Q: The target is a copper-binding protein from Marinobacter: MKIRHVFLTTALGLSLMSGLGFAQGTASSAAEPAKEQSEASIQSTGTVVATDPAKNKVTLDHEPIPELGWPRMKMPFSVAPEVDLESFSKGDKVVFSLSPAEGGHKITRIAKE

The starting minibinder is: QSYREMKRAFLEFARENGLDPRDRKVEIAKYLALNYLYMYGFEEEIFERILREMEGVEEEVKNLARRIWRYVRRRLQQ

Modelled complex:
Amino acid sequence: MKIRHVFLTTALGLSLMSGLGFAQGTASSAAEPAKEQSEASIQSTGTVVATDPAKNKVTLDHEPIPELGWPRMKMPFSVAPEVDLESFSKGDKVVFSLSPAEGGHKITRIAKE
Amino acid sequence: QSYREMKRAFLEFARENGLDPRDRKVEIAKYLALNYLYMYGFEEEIFERILREMEGVEEEVKNLARRIWRYVRRRLQQ
């Protein structure tokens, strides 16, 4: 006569697996970088104060530019050579795009509103 | 003169005066001073007139821009 002891001790171990294994790494979700690297050109609006088409320069009374932390200012910009500044006059309301350049920021696109 | 030379002179000015180049007011004053120097050269009267007309910029920032403008102009003339 042989001893058959079935000591199935772990049938209730289910509660162990659900209860205690919870050092779940919600910490891993904190490893996500908060910053995006790529920046698009900055678009803003303003009014033409002056143009110098021969030198590819324009001075704008521009609205605040939050992406740069700029308040409303009268700021001179270089303009990309493909822009036709001769078509703009003092007082024109414009939408424009800025990109970083040697002279600080350059206007790459400008259009009457 | 090149904008790079003007930036170098600005950084020297900031260091000598204990200014943080990343401070928002310092950065705005730098752009005002350097962009007007780059675009209009040494025409102080033009720069001064336009600063006086800028209502959206604090007087502290305008005064700093004037100091940077004069310093950088002096360094470019050497």

A: All structures and effects on binding here are computed predictions, not measurements.

Q: What does M39->E do to the binder?

A: M39, on helix 2, lies against target K57, P76, F77 and S78, and its backbone hydrogen-bonds to K57. The replacement is predicted to impair binding severely. The mutant cannot be placed reliably on the target, so no contacts explain the loss, though the starting interface may depend on methionine's packing. The starting design remains the template, the best design so far.

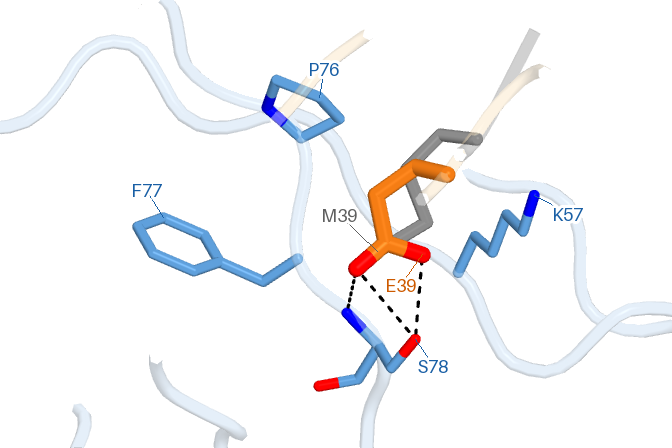
Binder M39->E is shown with the old side chain gray, the new one orange, and target K57, P76, F77 and S78 blue. These views use one predicted model apiece and draw its polar contacts as dashes; a bond that most other predictions lack is treated as absent in the text.

Q: What about Y40->K, next door?

A: Binder Y40 hydrogen-bonds to target T59 and rests on P76. This mutant is predicted to bind more weakly, so Y40 stays. Lysine only grazes those residues, and binder Y31 loses contact with target H105. A flexible, charged chain probably substitutes poorly for a ring that can cover proline while presenting a hydroxyl.

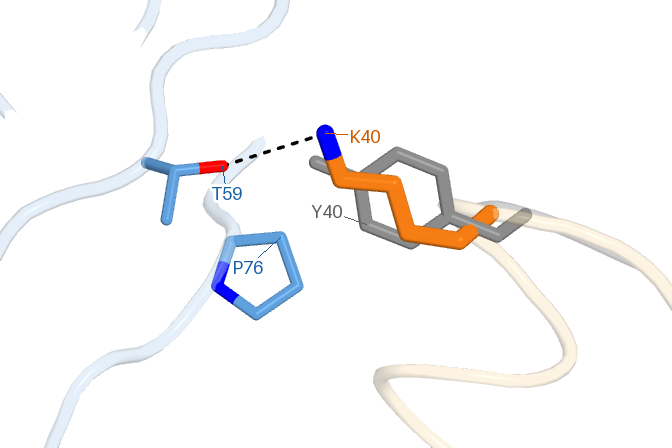
Binder Y40->K appears beside target T59 and P76.

Q: And Y36->P?

A: Binder Y36, also on helix 2, hydrogen-bonds to the backbone of target K74 and leans on P76. Proline is predicted to impair binding greatly and is not kept. No dependable bound arrangement emerges. Proline removes the ring and hydroxyl and, lacking a backbone NH, may also distort the helix.

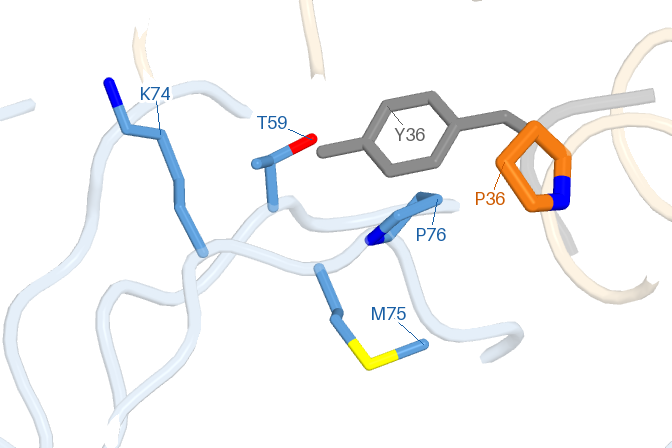
Target T59, K74, M75 and P76 surround binder Y36->P.

Q: How does Y36->N compare with the template?

A: It replaces the same tyrosine, which meets target K74 and P76, and the mutant is predicted to bind more weakly. Asparagine just brushes P76, while binder Y31, L32 and N35 lose their respective contacts with target H105, M75 and P76. It is probably too short to do tyrosine's job, so Y36 stays.

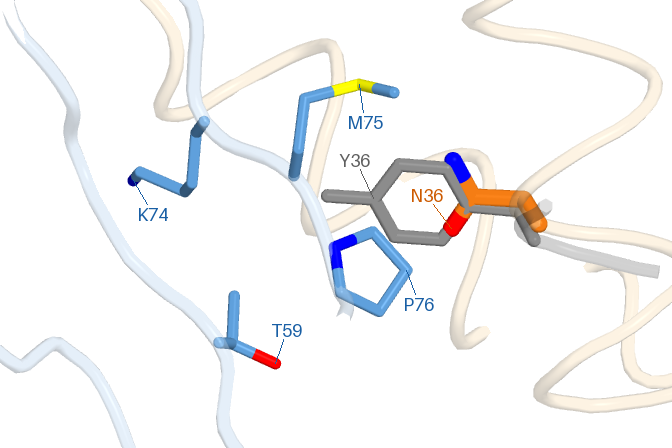
Binder Y36->N is drawn with target T59, K74, M75 and P76.

Q: What happens with Y31->D?

A: Binder Y31, on helix 2, sits against target W70 and H105. The mutant is predicted to bind much more tightly and becomes the template. Aspartate gives up H105 but stays against W70 and adds a hydrogen bond to it. A short carboxylate seems well placed to accept that bond from the tryptophan's ring NH.

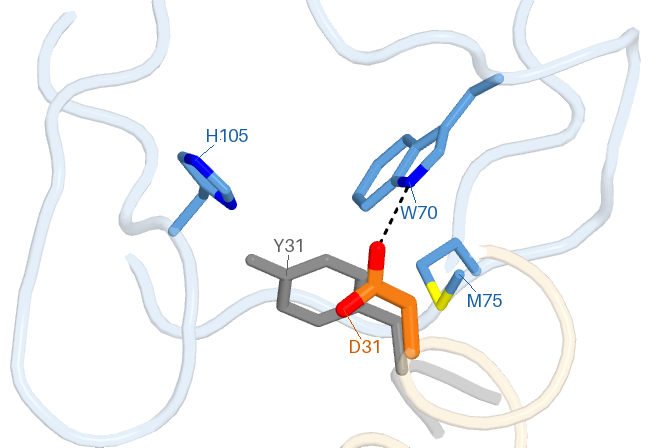
Binder Y31->D is shown near target W70, M75 and H105.

Q: What about D31->E + Y36->M?

A: In the template, D31 hydrogen-bonds to target W70, while Y36 engages the target's K74 backbone and P76. Together the replacements are predicted to impair binding sharply, and neither is kept. The mutant's position on the target is uncertain. Glutamate may overreach W70, and methionine lacks tyrosine's hydroxyl, but their effects cannot be separated.

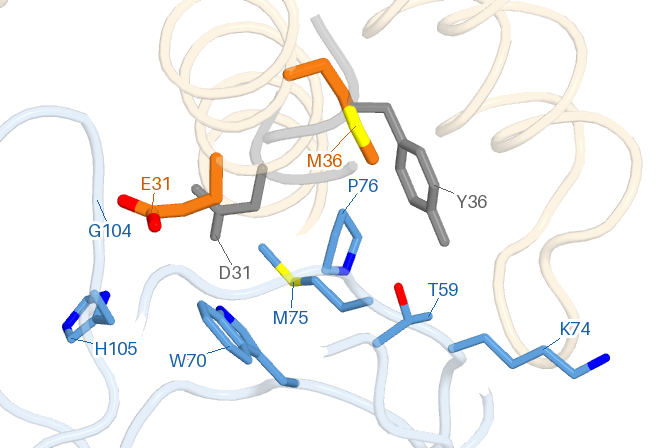
Binder D31->E + Y36->M appears with target residues including W70, K74 and P76.

Q: How does E53->P fare?

A: Binder E53, on helix 3, makes only glancing contact with target K74 in this template. Predicted binding is essentially unchanged, and the template stands. Proline has no persistent contact with the target, which suggests that this position contributes little here.

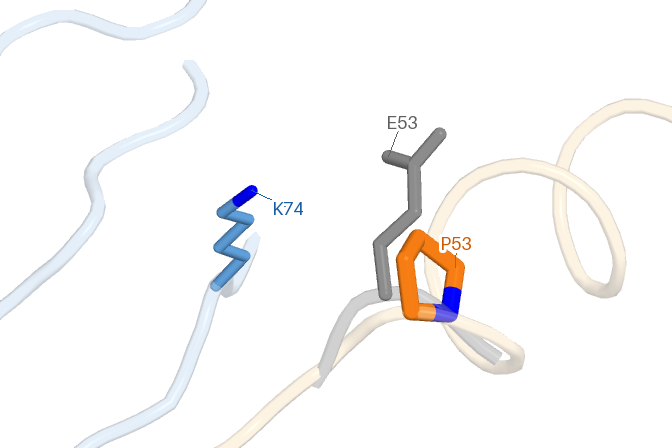
Binder E53->P is drawn beside target K74.

Q: And L32->G + N35->D?

A: Both sit on binder helix 2, where L32 touches target M73 and M75, and N35 touches M75. This mutant is predicted to bind far more weakly and is set aside. It has no reliably modelled placement. Glycine removes a nonpolar side chain and can loosen a helix, while aspartate puts charge near methionine. Either or both could be responsible.

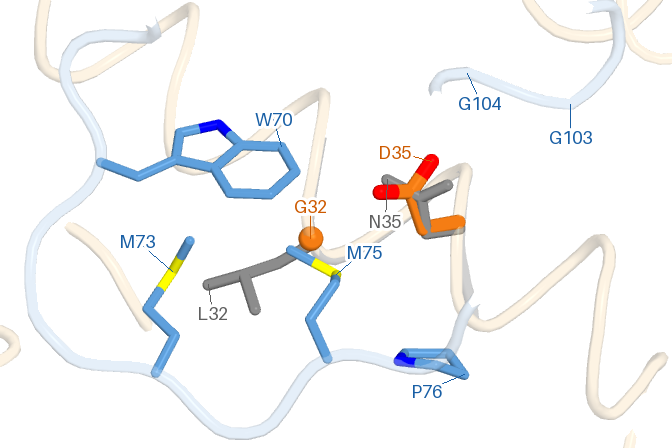
Binder L32->G + N35->D is overlaid on the template's pose, near target W70, M73, M75 and P76.

Q: What does N35->M do?

A: Binder N35 rests against target M75. Methionine is predicted to improve binding, and it joins the template. It reaches target W70 and F77 as well as M75, and binder Y3 gains a backbone hydrogen bond to target E102. The longer, nonpolar chain probably fills this hydrophobic patch better than a small amide.

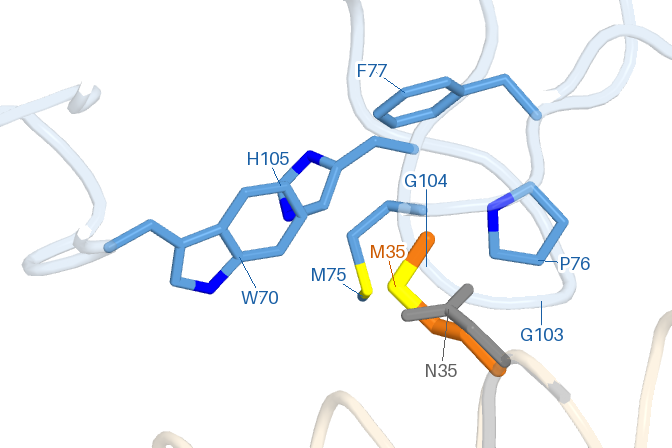
Binder N35->M is shown among target residues including W70, M75 and F77.

Q: What about M39->E on this template?

A: Binder M39 still touches target K57, P76, F77 and S78. This time predicted binding is about the same, so the template keeps methionine. Glutamate retains the backbone bond to K57 and the contacts with P76 and S78, but loses F77. It adds a salt bridge to K57 and hydrogen bonds to the side chain and backbone of S78. These may just offset the lost packing and the cost of taking water away from a charge. D31 and M35 perhaps supply support that the starting design lacks.

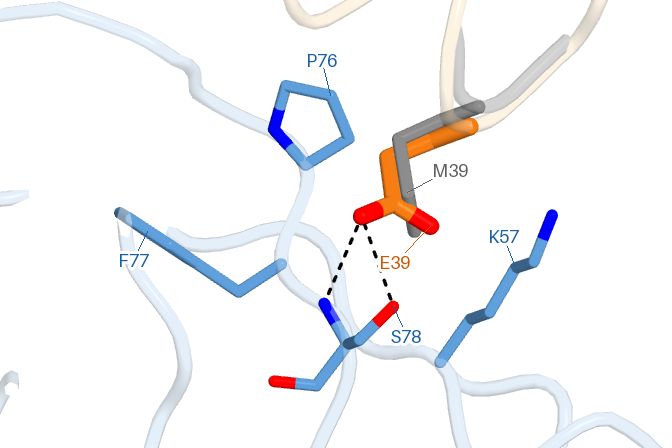
Target K57, P76, F77 and S78 frame binder M39->E.

Q: And L32->I + M39->E?

A: Binder L32 lies on target M73 and M75, and M39 on target K57 and P76 through S78. The mutant is predicted to bind more tightly, and both replacements enter the template. I32 keeps leucine's partners, while E39 makes its polar bonds to K57 and S78 and also touches F77. Binder I50 and E53 settle against target K74, although binder Y3 loses its bond to target E102. Since M39->E alone changes little, the gain probably comes from isoleucine's different branching, by itself or together with glutamate.

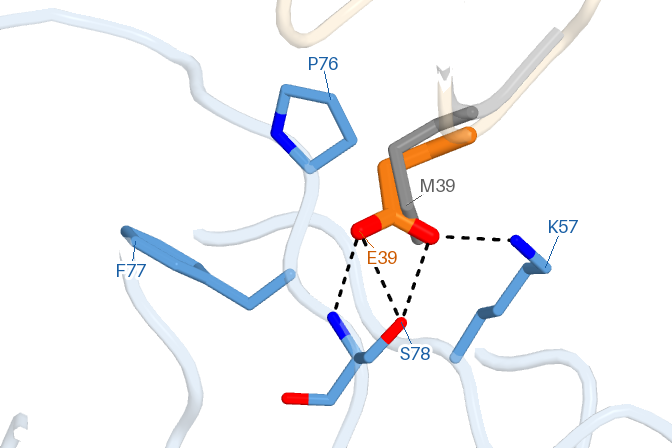
The binder's M39->E replacement is shown with target K57, P76, F77 and S78.

Q: What happens with I28->T?

A: Binder I28, on helix 2, rests on target P71. Threonine is predicted to impair binding heavily, so I28 stays. It hydrogen-bonds to the backbone of target G69, and the binder shifts. Binder I32 leaves target M73 and M75, and binder Y36 moves its hydrogen bond from the target's K74 backbone to that of P76. Binder Y40 and I50 pick up target K57 and P76, respectively. The smaller, polar residue apparently favors a position that sacrifices valuable hydrophobic packing.

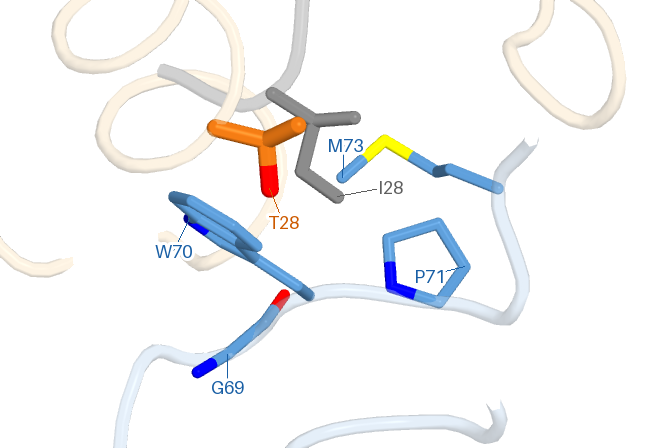
Binder I28->T appears near target G69, W70, P71 and M73.

Q: How about M54->E?

A: M54, in a binder loop, lies against target M73 and K74. The mutant is predicted to bind much more weakly and is dropped. Glutamate still touches M73 and hydrogen-bonds to the K74 backbone, but binder I32 loses target M75, and binder I50 and E53 no longer pack against target K74. A charge beside the target's methionines probably disturbs more than the new bond repays.

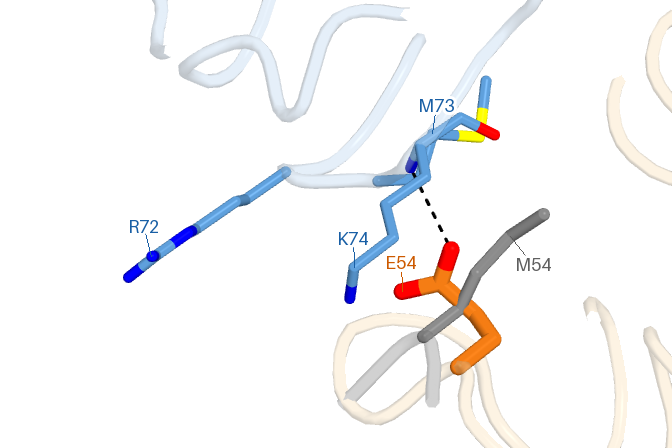
Binder M54->E is drawn with target R72, M73 and K74.

Q: What does Y40->A do?

A: Binder Y40 still hydrogen-bonds to target T59 and covers P76. Alanine is predicted to impair binding and is not adopted. It makes no lasting target contact. Binder Y36 gains packing against target K74, but binder I32, M35 and M54 lose target M75, W70 and M73, respectively. The tyrosine may therefore steady the interface beyond its own partners.

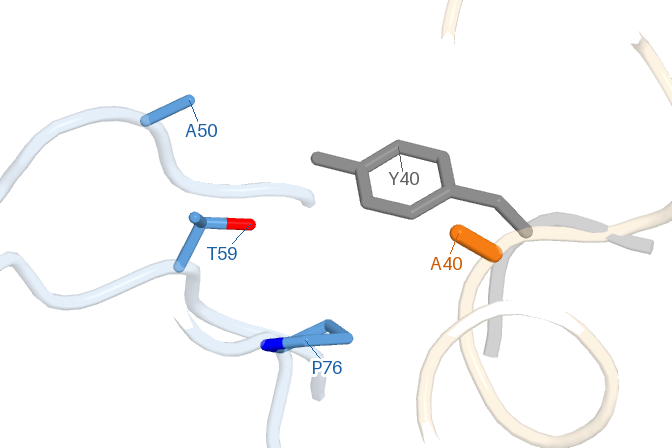
Binder Y40->A is shown near target A50, T59 and P76.

Q: And M35->N?

A: Binder M35 spans target W70, M75 and F77. With asparagine restored, the binder is predicted to bind far more weakly, so M35 stays. Asparagine touches M75 and hydrogen-bonds to the target's P76 backbone, but misses the aromatic residues, and binder I32 loses target M75. This supports the inference that nonpolar reach matters more here than a hydrogen bond.

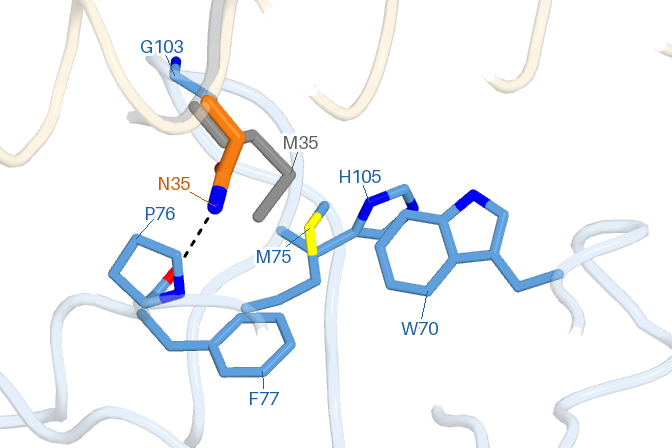
Binder M35->N appears among target residues including W70, M75, P76 and F77.

Q: What about E39->Q?

A: Binder E39 forms a salt bridge with target K57, hydrogen-bonds to K57 and S78, and touches P76 and F77. Glutamine is predicted to leave binding about level, and the template keeps E39. The salt bridge, the F77 contact and the bond to the S78 backbone disappear, but glutamine still hydrogen-bonds to S78, touches K57 and P76, and keeps the backbone bond to K57. The negative charge thus seems dispensable.

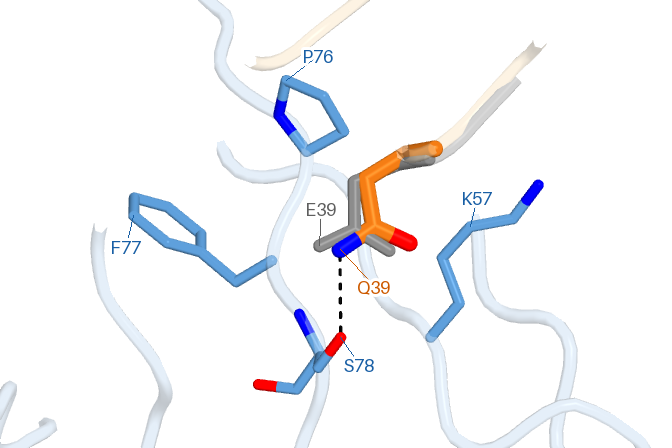
Binder E39->Q is drawn beside target K57, P76, F77 and S78.

Q: Which design is best overall?

A: The template carrying Y31->D + L32->I + N35->M + M39->E, which has a confidently modelled interface and is predicted to bind much more tightly than the start. Its sequence is: QSYREMKRAFLEFARENGLDPRDRKVEIAKDIALMYLYEYGFEEEIFERILREMEGVEEEVKNLARRIWRYVRRRLQQ

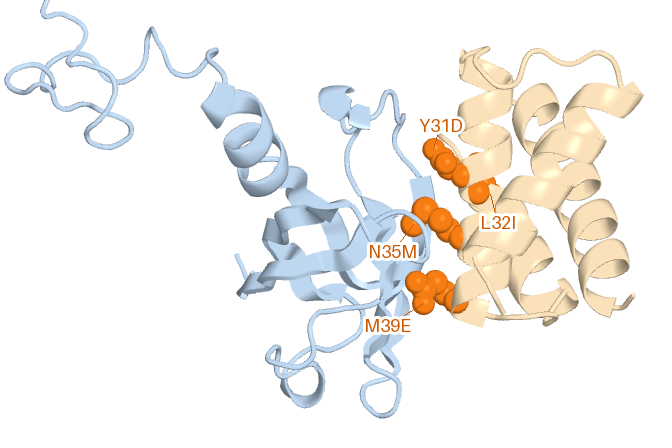
The whole final complex shows the target in pale blue and the binder in pale orange, with side chains that differ from the start as orange spheres.

Q: What does this target want from a binder?

A: The predictions favor a helix that lays nonpolar side chains along the target's stretch from W70 to F77. Binder I28 meets target P71, I32 meets M73 and M75, and M35 reaches W70, M75 and F77, while the binder's loop residue M54 covers target M73 and K74.

Around that core, they favor a short hydrogen-bond acceptor, binder D31, for target W70, and tyrosines at binder positions 36 and 40, which contact target P76 and bond to the K74 backbone and T59. With the rest of the interface in place, binder position 39 tolerates methionine, glutamate or glutamine, and position 53 appears to matter little.

The predictions argue against replacing either tyrosine, against proline or possibly glycine in the binding helix, and against polar replacements at binder positions 28, 35 and 54, where a new hydrogen bond to the target's backbone does not appear to make up for lost packing.